Client: The target is a prokaryotic phospholipase A2 from Longimycelium tulufanense, possibly just one domain of it: MFSFRMRTAVAALIAAGSLTSLATVQAGAAPEAAPKATCNQNMELRQLVDCVLFQTTMDQFLNYAGGKSFEDKGLIWKTNLCTGVPSDGSYYNFSNACRRHDFGYWNYPTRLRDQSESTRKRVDDRFLADMKDSCTTSNNKPKCLDRAERYYSGVRQLGSLFFKPVRNPREINAANSPTARTLQEAYRQGRL

The starting minibinder has 63 residues: MFERLEKIVKKDPELYSLFQRVLSIFEKYYKEKGRSIDDLDPDDKFIFFDQFLKAVDFFLRRQ

Predicted complex (target, then binder):
């Protein structure tokens, strides 16, 4: 008599671009009809963070990040890009996806006091969508998409360790620690 | 990779504790998929290393 094994797959329901309550934004619109939402200083803080993360194009996000916009609301624009790994390579460039993901991991726990797993999943799903979107210009789209899924899996498994409030965010250097840089160099040189 | 990384970090109790915690989470994930971390390809080992560096950066800088 043979035992049957049930394979339990982690349900990777990608709610990429989790729909927001802002009524006019629609996924799949033509060239840039979609997500022309303008985030502004008068929004409530959660509405503003949600706008910046979920309701802007990547170009709009980068404009806000470059200007360190909404200073009176105290948004945190720190980024380590894709921390311990190359942000880009010969077939991918996740630098901007990593910038927006860092924005989520800084602002939801610290500014909004929201470290819930549901919020973290929404942020991670946006990260996956941003990485996949960047793959549309890749010279090797299947490999780019596979790498995006691997990065997503990493943050899904381990990101809860970092999705936490920081007491003095203005006093923290965004650059990788000297220890992290030493380990990264050892890896690049094949010593790990 | 894991043995060489462990040897580097084991002299620092905080880094070693963090390494063990991150490795345990990673092992559980692959065990649930019927795989061993010893059989990971270089890309999966690279992802582990990335996540461990994020943890190092977080705990050494944000505490």
């Amino acid at each position: 008599m043979f035992s049957f094994r049930m394979r339990t797959a982690v349900a990777a329901l990608i709610a990429a671009g989790s729909l927001t309550s802002l009524a006019t934004v629609q996924a799949g619109a033509a060239p840039e009809a979609a997500p022309k939402a303008t985030c502004n200083q008068n929004m409530e803080l959660r509405q503003l963070v949600d706008c910046v993360l979920f309701q802007t194009t990547m170009d709009q996000f980068l404009n806000y990040a470059g200007g360190k916009s909404f200073e009176d609301k105290g948004l945190i624009w720190k980024t380590n890009l894709c921390t311990g790994v190359p942000s880009d390579g010969s077939y991918y460039n996740f630098s901007n996806a990593c910038r927006r993901h860092d924005f989520g991991y800084w602002n939801y726990p610290t500014r909004l006091r929201d470290q819930s797993e549901s919020t973290r999943k929404r942020v991670d799903d946006r990260f996956l969508a941003d990485m996949k979107d960047s793959c549309t210009t890749s010279n090797n789209k299947p490999k780019c998409l596979d790498r995006a899924e691997r990065y997503y899996s990493g943050v899904r498994q381990l990101g809860s360790l970092f999705f936490k409030p920081v007491r003095n965010p203005r006093e923290i250097n965004a650059a990788n620690s000297p220890t992290a840089r030493t380990l990264q160099e050892a890896y690049r040189q094949g010593r790990l | 990779m894991f043995e060489r990384l462990e040897k580097i970090v084991k002299k620092d109790p905080e880094l070693y504790s963090l390494f063990q915690r991150v490795l345990s989470i990673f092992e559980k994930y692959y065990k649930e998929k019927g795989r061993s971390i010893d059989d990971l390809d270089p890309d999966d080992k690279f992802i582990f290393f990335d996540q461990f560096l994020k943890a190092v950066d977080f705990f050494l800088r944000r505490q």

Where does it sit?

Consultant: The binder's third helix runs across target Leu158, Phe162, Leu183 and Tyr187, with its aspartates near target Arg147 and Arg150. Its first helix meets target Leu192, and its second reaches target Leu158. All the structures here, and every gain, loss or tie, are computed estimates rather than measurements.

Client: What happens when the binder takes F58R and R61L?

Consultant: This variant ranks far better and becomes the template, the design that further changes build on. Both positions are in the third helix. Binder Phe58 lay against target Phe162 and Lys164; arginine keeps Phe162, adds Tyr105 and Trp106, and hydrogen-bonds to the Tyr105 and Phe162 backbones. Binder Leu61 trades the old hydrogen bond to target Ala175 for packing on Trp106 and Val166. Both plausibly suit this aromatic patch, though their shares cannot be separated.

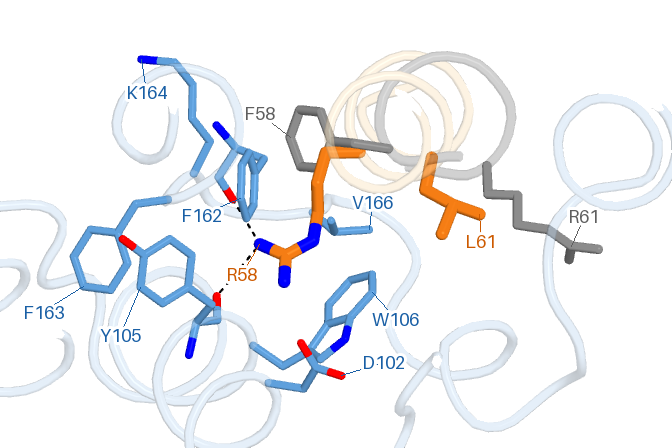
R61L and F58R, with old side chains gray, new ones orange, and target residues including Tyr105, Trp106, Phe162 and Val166 blue. The close-ups each come from a single predicted structure, whose polar contacts are dashed; a bond that most other predictions lack is treated as absent in the text.

Client: How about F46A, L53M and R62N, in the same helix?

Consultant: The combination is superior by the score and is carried forward. Binder Asn62 hydrogen-bonds to the backbone of target Pro165 and rests on Val166, where arginine only grazed the loop. Binder Ala46 exchanges target Pro86, Tyr151 and Tyr187 for Val85, while binder Met53 retains target Leu183 and Gln184. The new loop contact may contribute, but is not isolated.

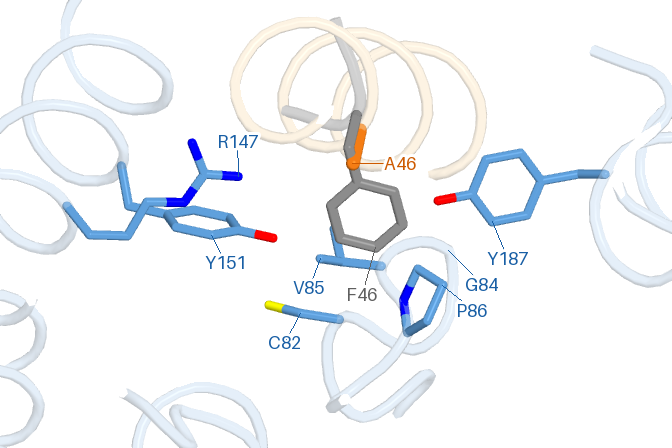
F46A beside target Val85, Pro86, Tyr151 and Tyr187.

Client: And F26A, D38N and D50N?

Consultant: They are computed to be unfavorable, so the template stays. Alanine at binder position 26, in the second helix, no longer reaches target Leu158. Binder Asn50 hydrogen-bonds to the backbone of target Leu81, whereas aspartate bonded to Asn80. Binder loop position 38 has no lasting contact either way. Lost hydrophobic packing is one possible cost.

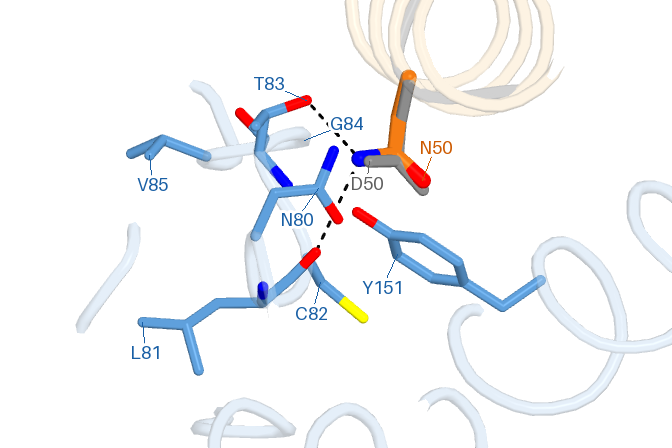
D50N near target Asn80, Leu81 and Cys82.

Client: What do R4K, L5V and F49L do?

Consultant: The variant ranks about level and is not kept. In the binder's first helix, Lys4 and Val5 still meet target Leu192, although arginine's backbone hydrogen bonds to target Arg191 and Leu192 disappear. Binder Leu49 keeps target Tyr187 and Leu192 but loses Leu183, which binder Phe52 picks up. That may compensate.

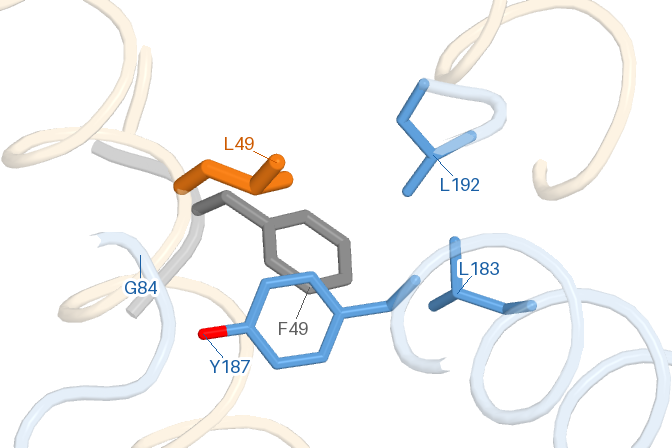
F49L among target Leu183, Tyr187 and Leu192.

Client: Suppose F49L comes with I47L and R58L.

Consultant: That is expected to be a much weaker binder. Binder Leu47 keeps target Arg150 but loses Tyr151, and binder Leu49 again lets go of target Leu183. Binder Leu58 lies on target Tyr105 and Phe162, without arginine's Trp106 contact or backbone hydrogen bond. Since F49L appeared in a neutral variant, suspicion falls on the other two.

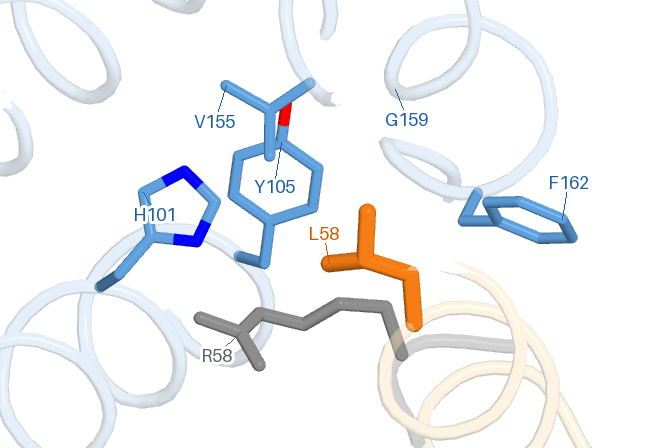
R58L near target Tyr105 and Phe162, with the old binder overlaid on the new pose.

Client: What about Q51A, R58G and N62L?

Consultant: This set ranks far worse, and no reliable placement is predicted. In the template, binder Gln51 touches target Leu158 and Phe162, while binder Arg58 and Asn62 hydrogen-bond to the target backbone at Phe162 and Pro165. Neither glycine nor leucine offers side-chain hydrogen bonds, and glycine can loosen a helix, but these explanations are only inferences.

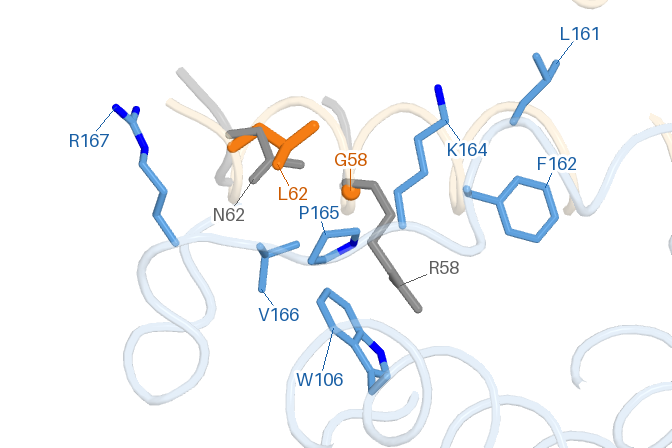
N62L and R58G, with target Trp106, Phe162, Pro165 and Val166.

Client: How do A46I, D50Q and L61K fare?

Consultant: They are far inferior by the score, with the binder's position left uncertain. The template has Ala46 against target Val85, Asp50 bonded to target Asn80, and Leu61 against target Trp106 and Val166. Extra bulk at the first two could crowd the target loop, and lysine's charge may fit the hydrophobic patch poorly.

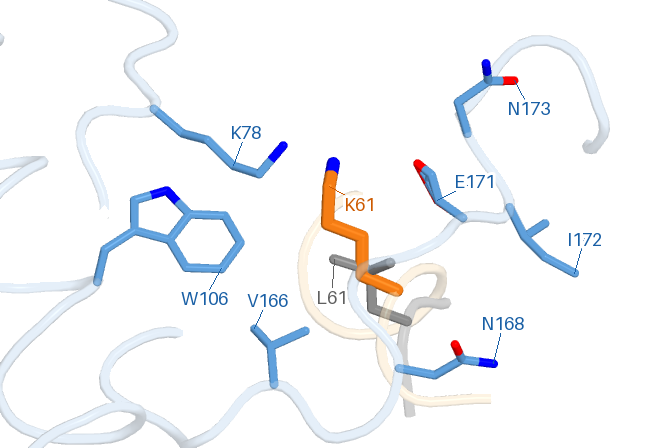
L61K, with target Trp106, Val166, Glu171 and Asn173.

Client: And L15K with D43N?

Consultant: The pair is computed to be strongly unfavorable, and yields no trustworthy model of the complex. Binder Leu15, in the second helix, ordinarily rests on target Thr179; lysine might disturb that packing or the binder's own fold. Binder Asp43 hydrogen-bonds to target Tyr91 and lies against Arg147, so neutralizing it could remove an attraction, despite nearby target Asp88.

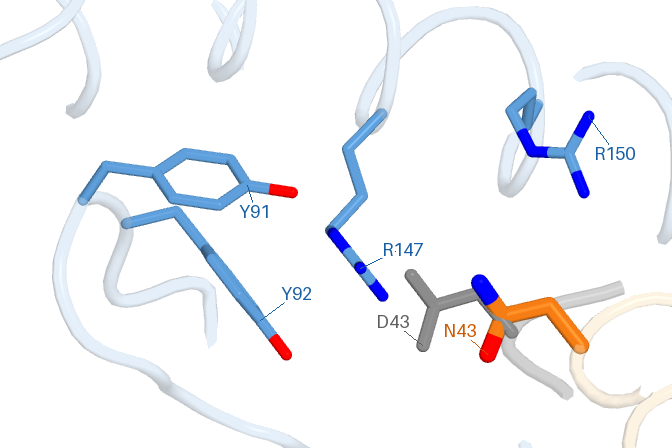
D43N, with target Tyr91, Arg147 and Arg150.

Client: What comes of L5I, F26I and Q51A?

Consultant: This is expected to be a stronger binder, and it becomes the template. Binder Ile5 adds target Leu183 to the existing Leu192 contact. Binder Ile26 preserves contact with target Leu158, and binder Ala51 still meets target Leu158 and Phe162. A small, helix-friendly side chain may suit that nonpolar surface better than glutamine. Q51A also appeared in a much poorer variant, so its company evidently matters.

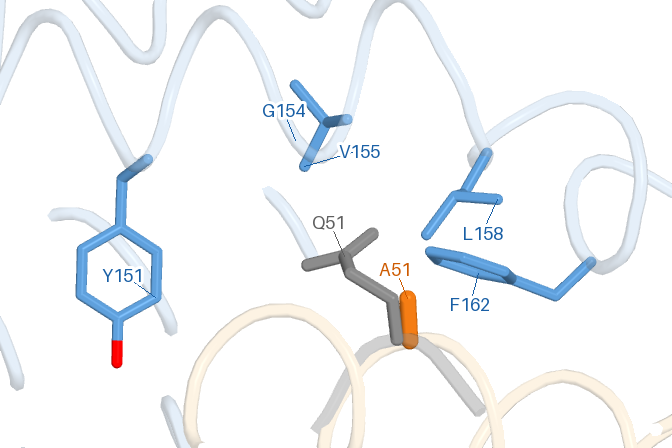
Q51A beside target Gly154, Leu158 and Phe162.

Client: What about D12N, I26L and F52M?

Consultant: They are computed to be roughly neutral and are not adopted. Binder loop residue 12 stays on target Thr179, binder residue 26 stays on target Leu158, and binder residue 52 still only brushes target Leu183. Similar side chains making similar contacts fit that result.

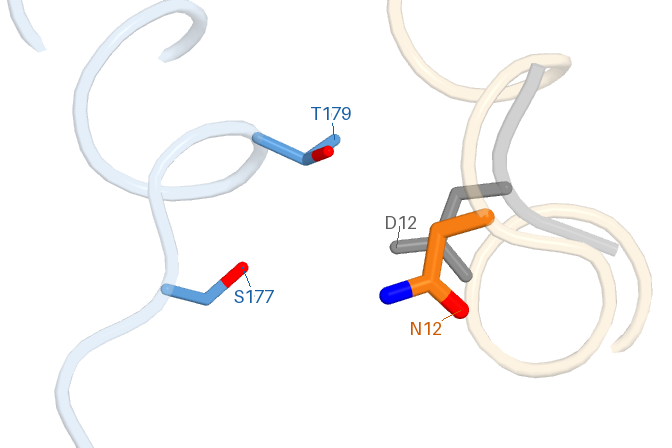
D12N near target Ser177 and Thr179.

Client: How does the binder take R4K, I25V and L60F?

Consultant: It ranks worse. Binder Val25, in the second helix, keeps target Gln157 and Leu158 but falls short of Leu161, which isoleucine reached. Binder positions 4 and 60 retain target Leu192 and Ser177, respectively. The shorter valine may be responsible, though binder Val22 now touches target Leu161, so the contacts are inconclusive.

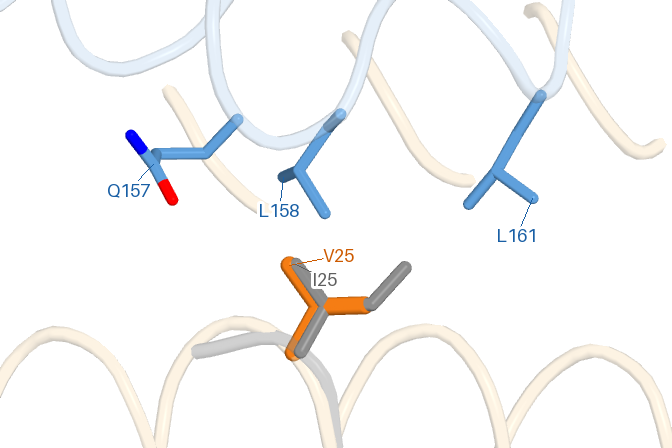
I25V beside target Gln157, Leu158 and Leu161.

Client: And K54R with N62M?

Consultant: The result is inferior by the score. Binder Arg54 preserves lysine's salt bridge to target Asp102 and its contact with Phe162, adding a backbone hydrogen bond to Leu81. Binder Met62, however, only skims the loop where asparagine bonded to target Pro165 and Arg167. Losing that polar anchor seems the likelier cost.

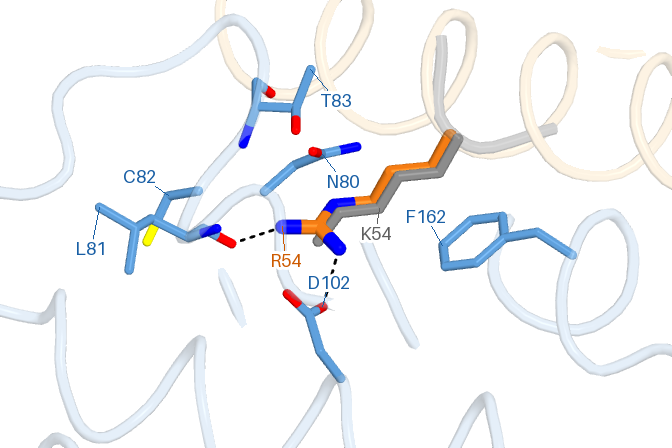
K54R near target Leu81, Asp102 and Phe162.

Client: What happens with D41A, R58L and L61F?

Consultant: A much weaker binder is expected. Alanine at binder loop position 41 gives up the salt bridge to target Arg150. Binder Leu58 keeps target Phe162 but loses the backbone hydrogen bond and Trp106. Binder Phe61 still touches target Trp106, while leaving Val166 and Glu171 for Lys78, Ile172 and Asn173. Any of these losses could matter.

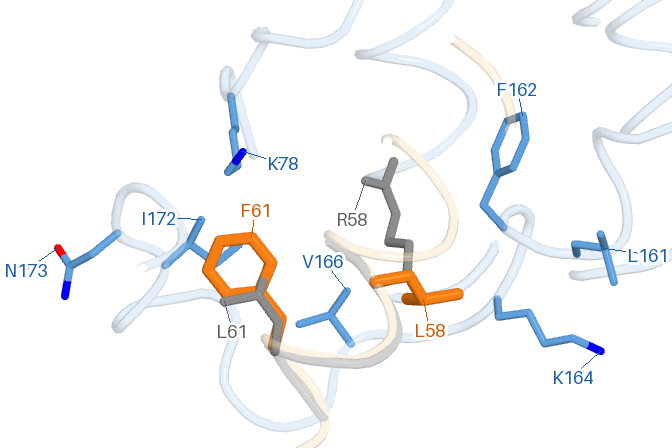
L61F and R58L, with target Lys78, Phe162, Val166 and Ile172.

Client: How about K54W and D57K?

Consultant: That variant ranks far worse, and the binder shifts on the target. Binder Trp54 lies against target Tyr105 and Phe162 but cannot form the salt bridge to Asp102. Binder position 57 makes only glancing contacts with either charge. The missing ion pair and added bulk are plausible causes.

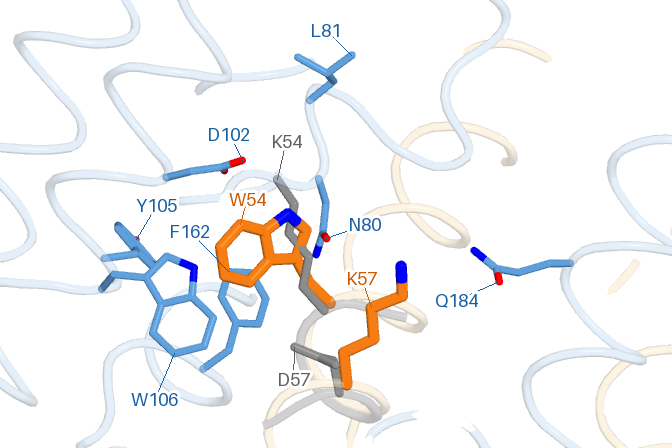
K54W and D57K, with target Asn80, Asp102, Tyr105 and Phe162.

Client: And if K54W is paired with R58Y?

Consultant: This too is computed to be strongly unfavorable. Binder Trp54 now hydrogen-bonds to target Asp102, but lacks lysine's charge. Binder Tyr58 leaves target Trp106 and Phe162 for Lys164 and Val166, and binder Asn62 loses its bond to target Pro165. The aromatic rings apparently cannot replace these long, positive side chains.

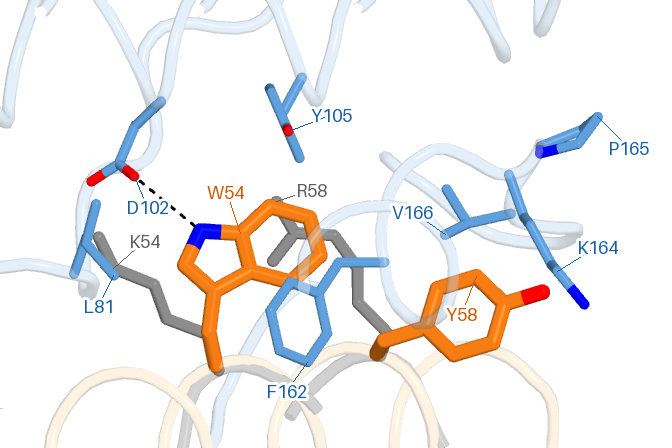
K54W and R58Y, with target Asp102, Phe162, Lys164 and Val166.

Client: What do I5V and D44K do?

Consultant: By the score, they are inferior. Binder Val5 keeps target Leu192 but loses Leu183. Binder Lys44 replaces a salt bridge to target Arg150 with a faint contact between like charges. Valine at position 5 appeared earlier in a neutral variant, so the charge reversal looks more suspect.

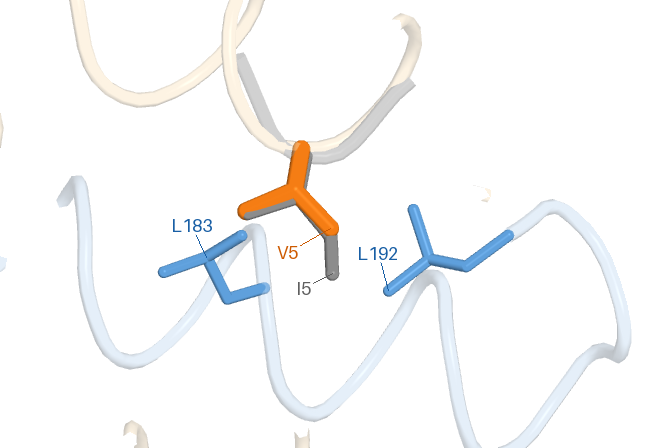
I5V beside target Leu183 and Leu192.

Client: What about D12G and V56L?

Consultant: The pair ranks far worse. Binder Gly12 loses target Thr179, while binder Leu56 presses on target Ala180, which valine scarcely reached. Binder Val9 also loses target Leu183. A looser loop or local crowding might contribute, but these modest contact differences do not explain so large a drop.

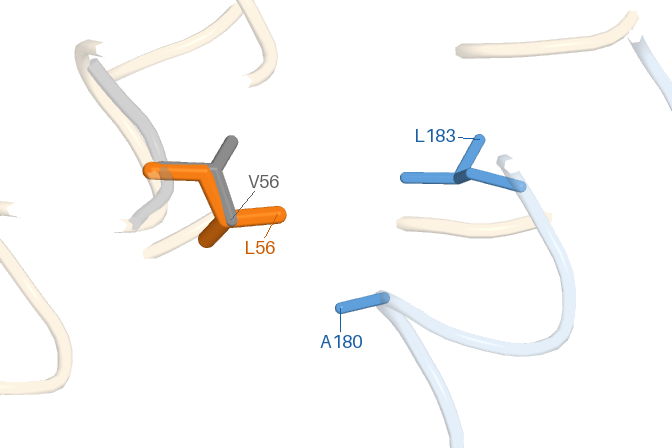
V56L near target Ala180 and Leu183.

Client: Which design is best overall?

Consultant: The template carrying L5I, F26I, F46A, Q51A, L53M, F58R, R61L and R62N. It ranks far better than the start, with a confidently predicted interface: MFERIEKIVKKDPELYSLFQRVLSIIEKYYKEKGRSIDDLDPDDKAIFFDAFMKAVDRFLLNQ

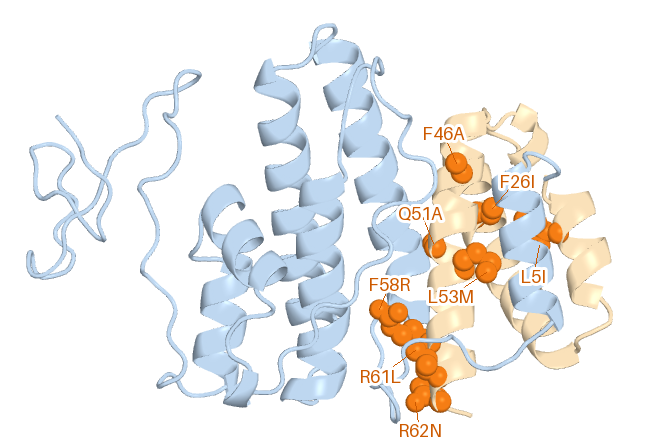
The final complex, with the target pale blue, the binder pale orange, and side chains that differ from the start as orange spheres.

Client: So what does this target want from a binder?

Consultant: The predictions favor nonpolar packing flanked by well-placed polar groups, although changes came in sets, so individual preferences remain inferences. Binder Ile25, Ile26 and a small Ala51 cover the target surface around Leu158. Binder Ile5, Phe49 and Met53 supply hydrophobic contact around target Leu183.

Toward the binder's C-terminus, the predictions favor positive Lys54 opposite target Asp102, Arg58 to pack on target Trp106 and hydrogen-bond to the Phe162 backbone, aliphatic Leu61 against target Trp106 and Val166, and polar Asn62 for the target backbone at Pro165 and Arg167. Binder positions 41, 43 and 44 appear best kept acidic, facing target Arg147 and Arg150.

They disfavor variants that neutralize or reverse those acids, replace binder Arg58 or Asn62, put tryptophan at position 54, shorten positions 25 or 26 until they lose contact, place lysine at 15 or 61, or pair glycine at 12 with a larger side chain at 56.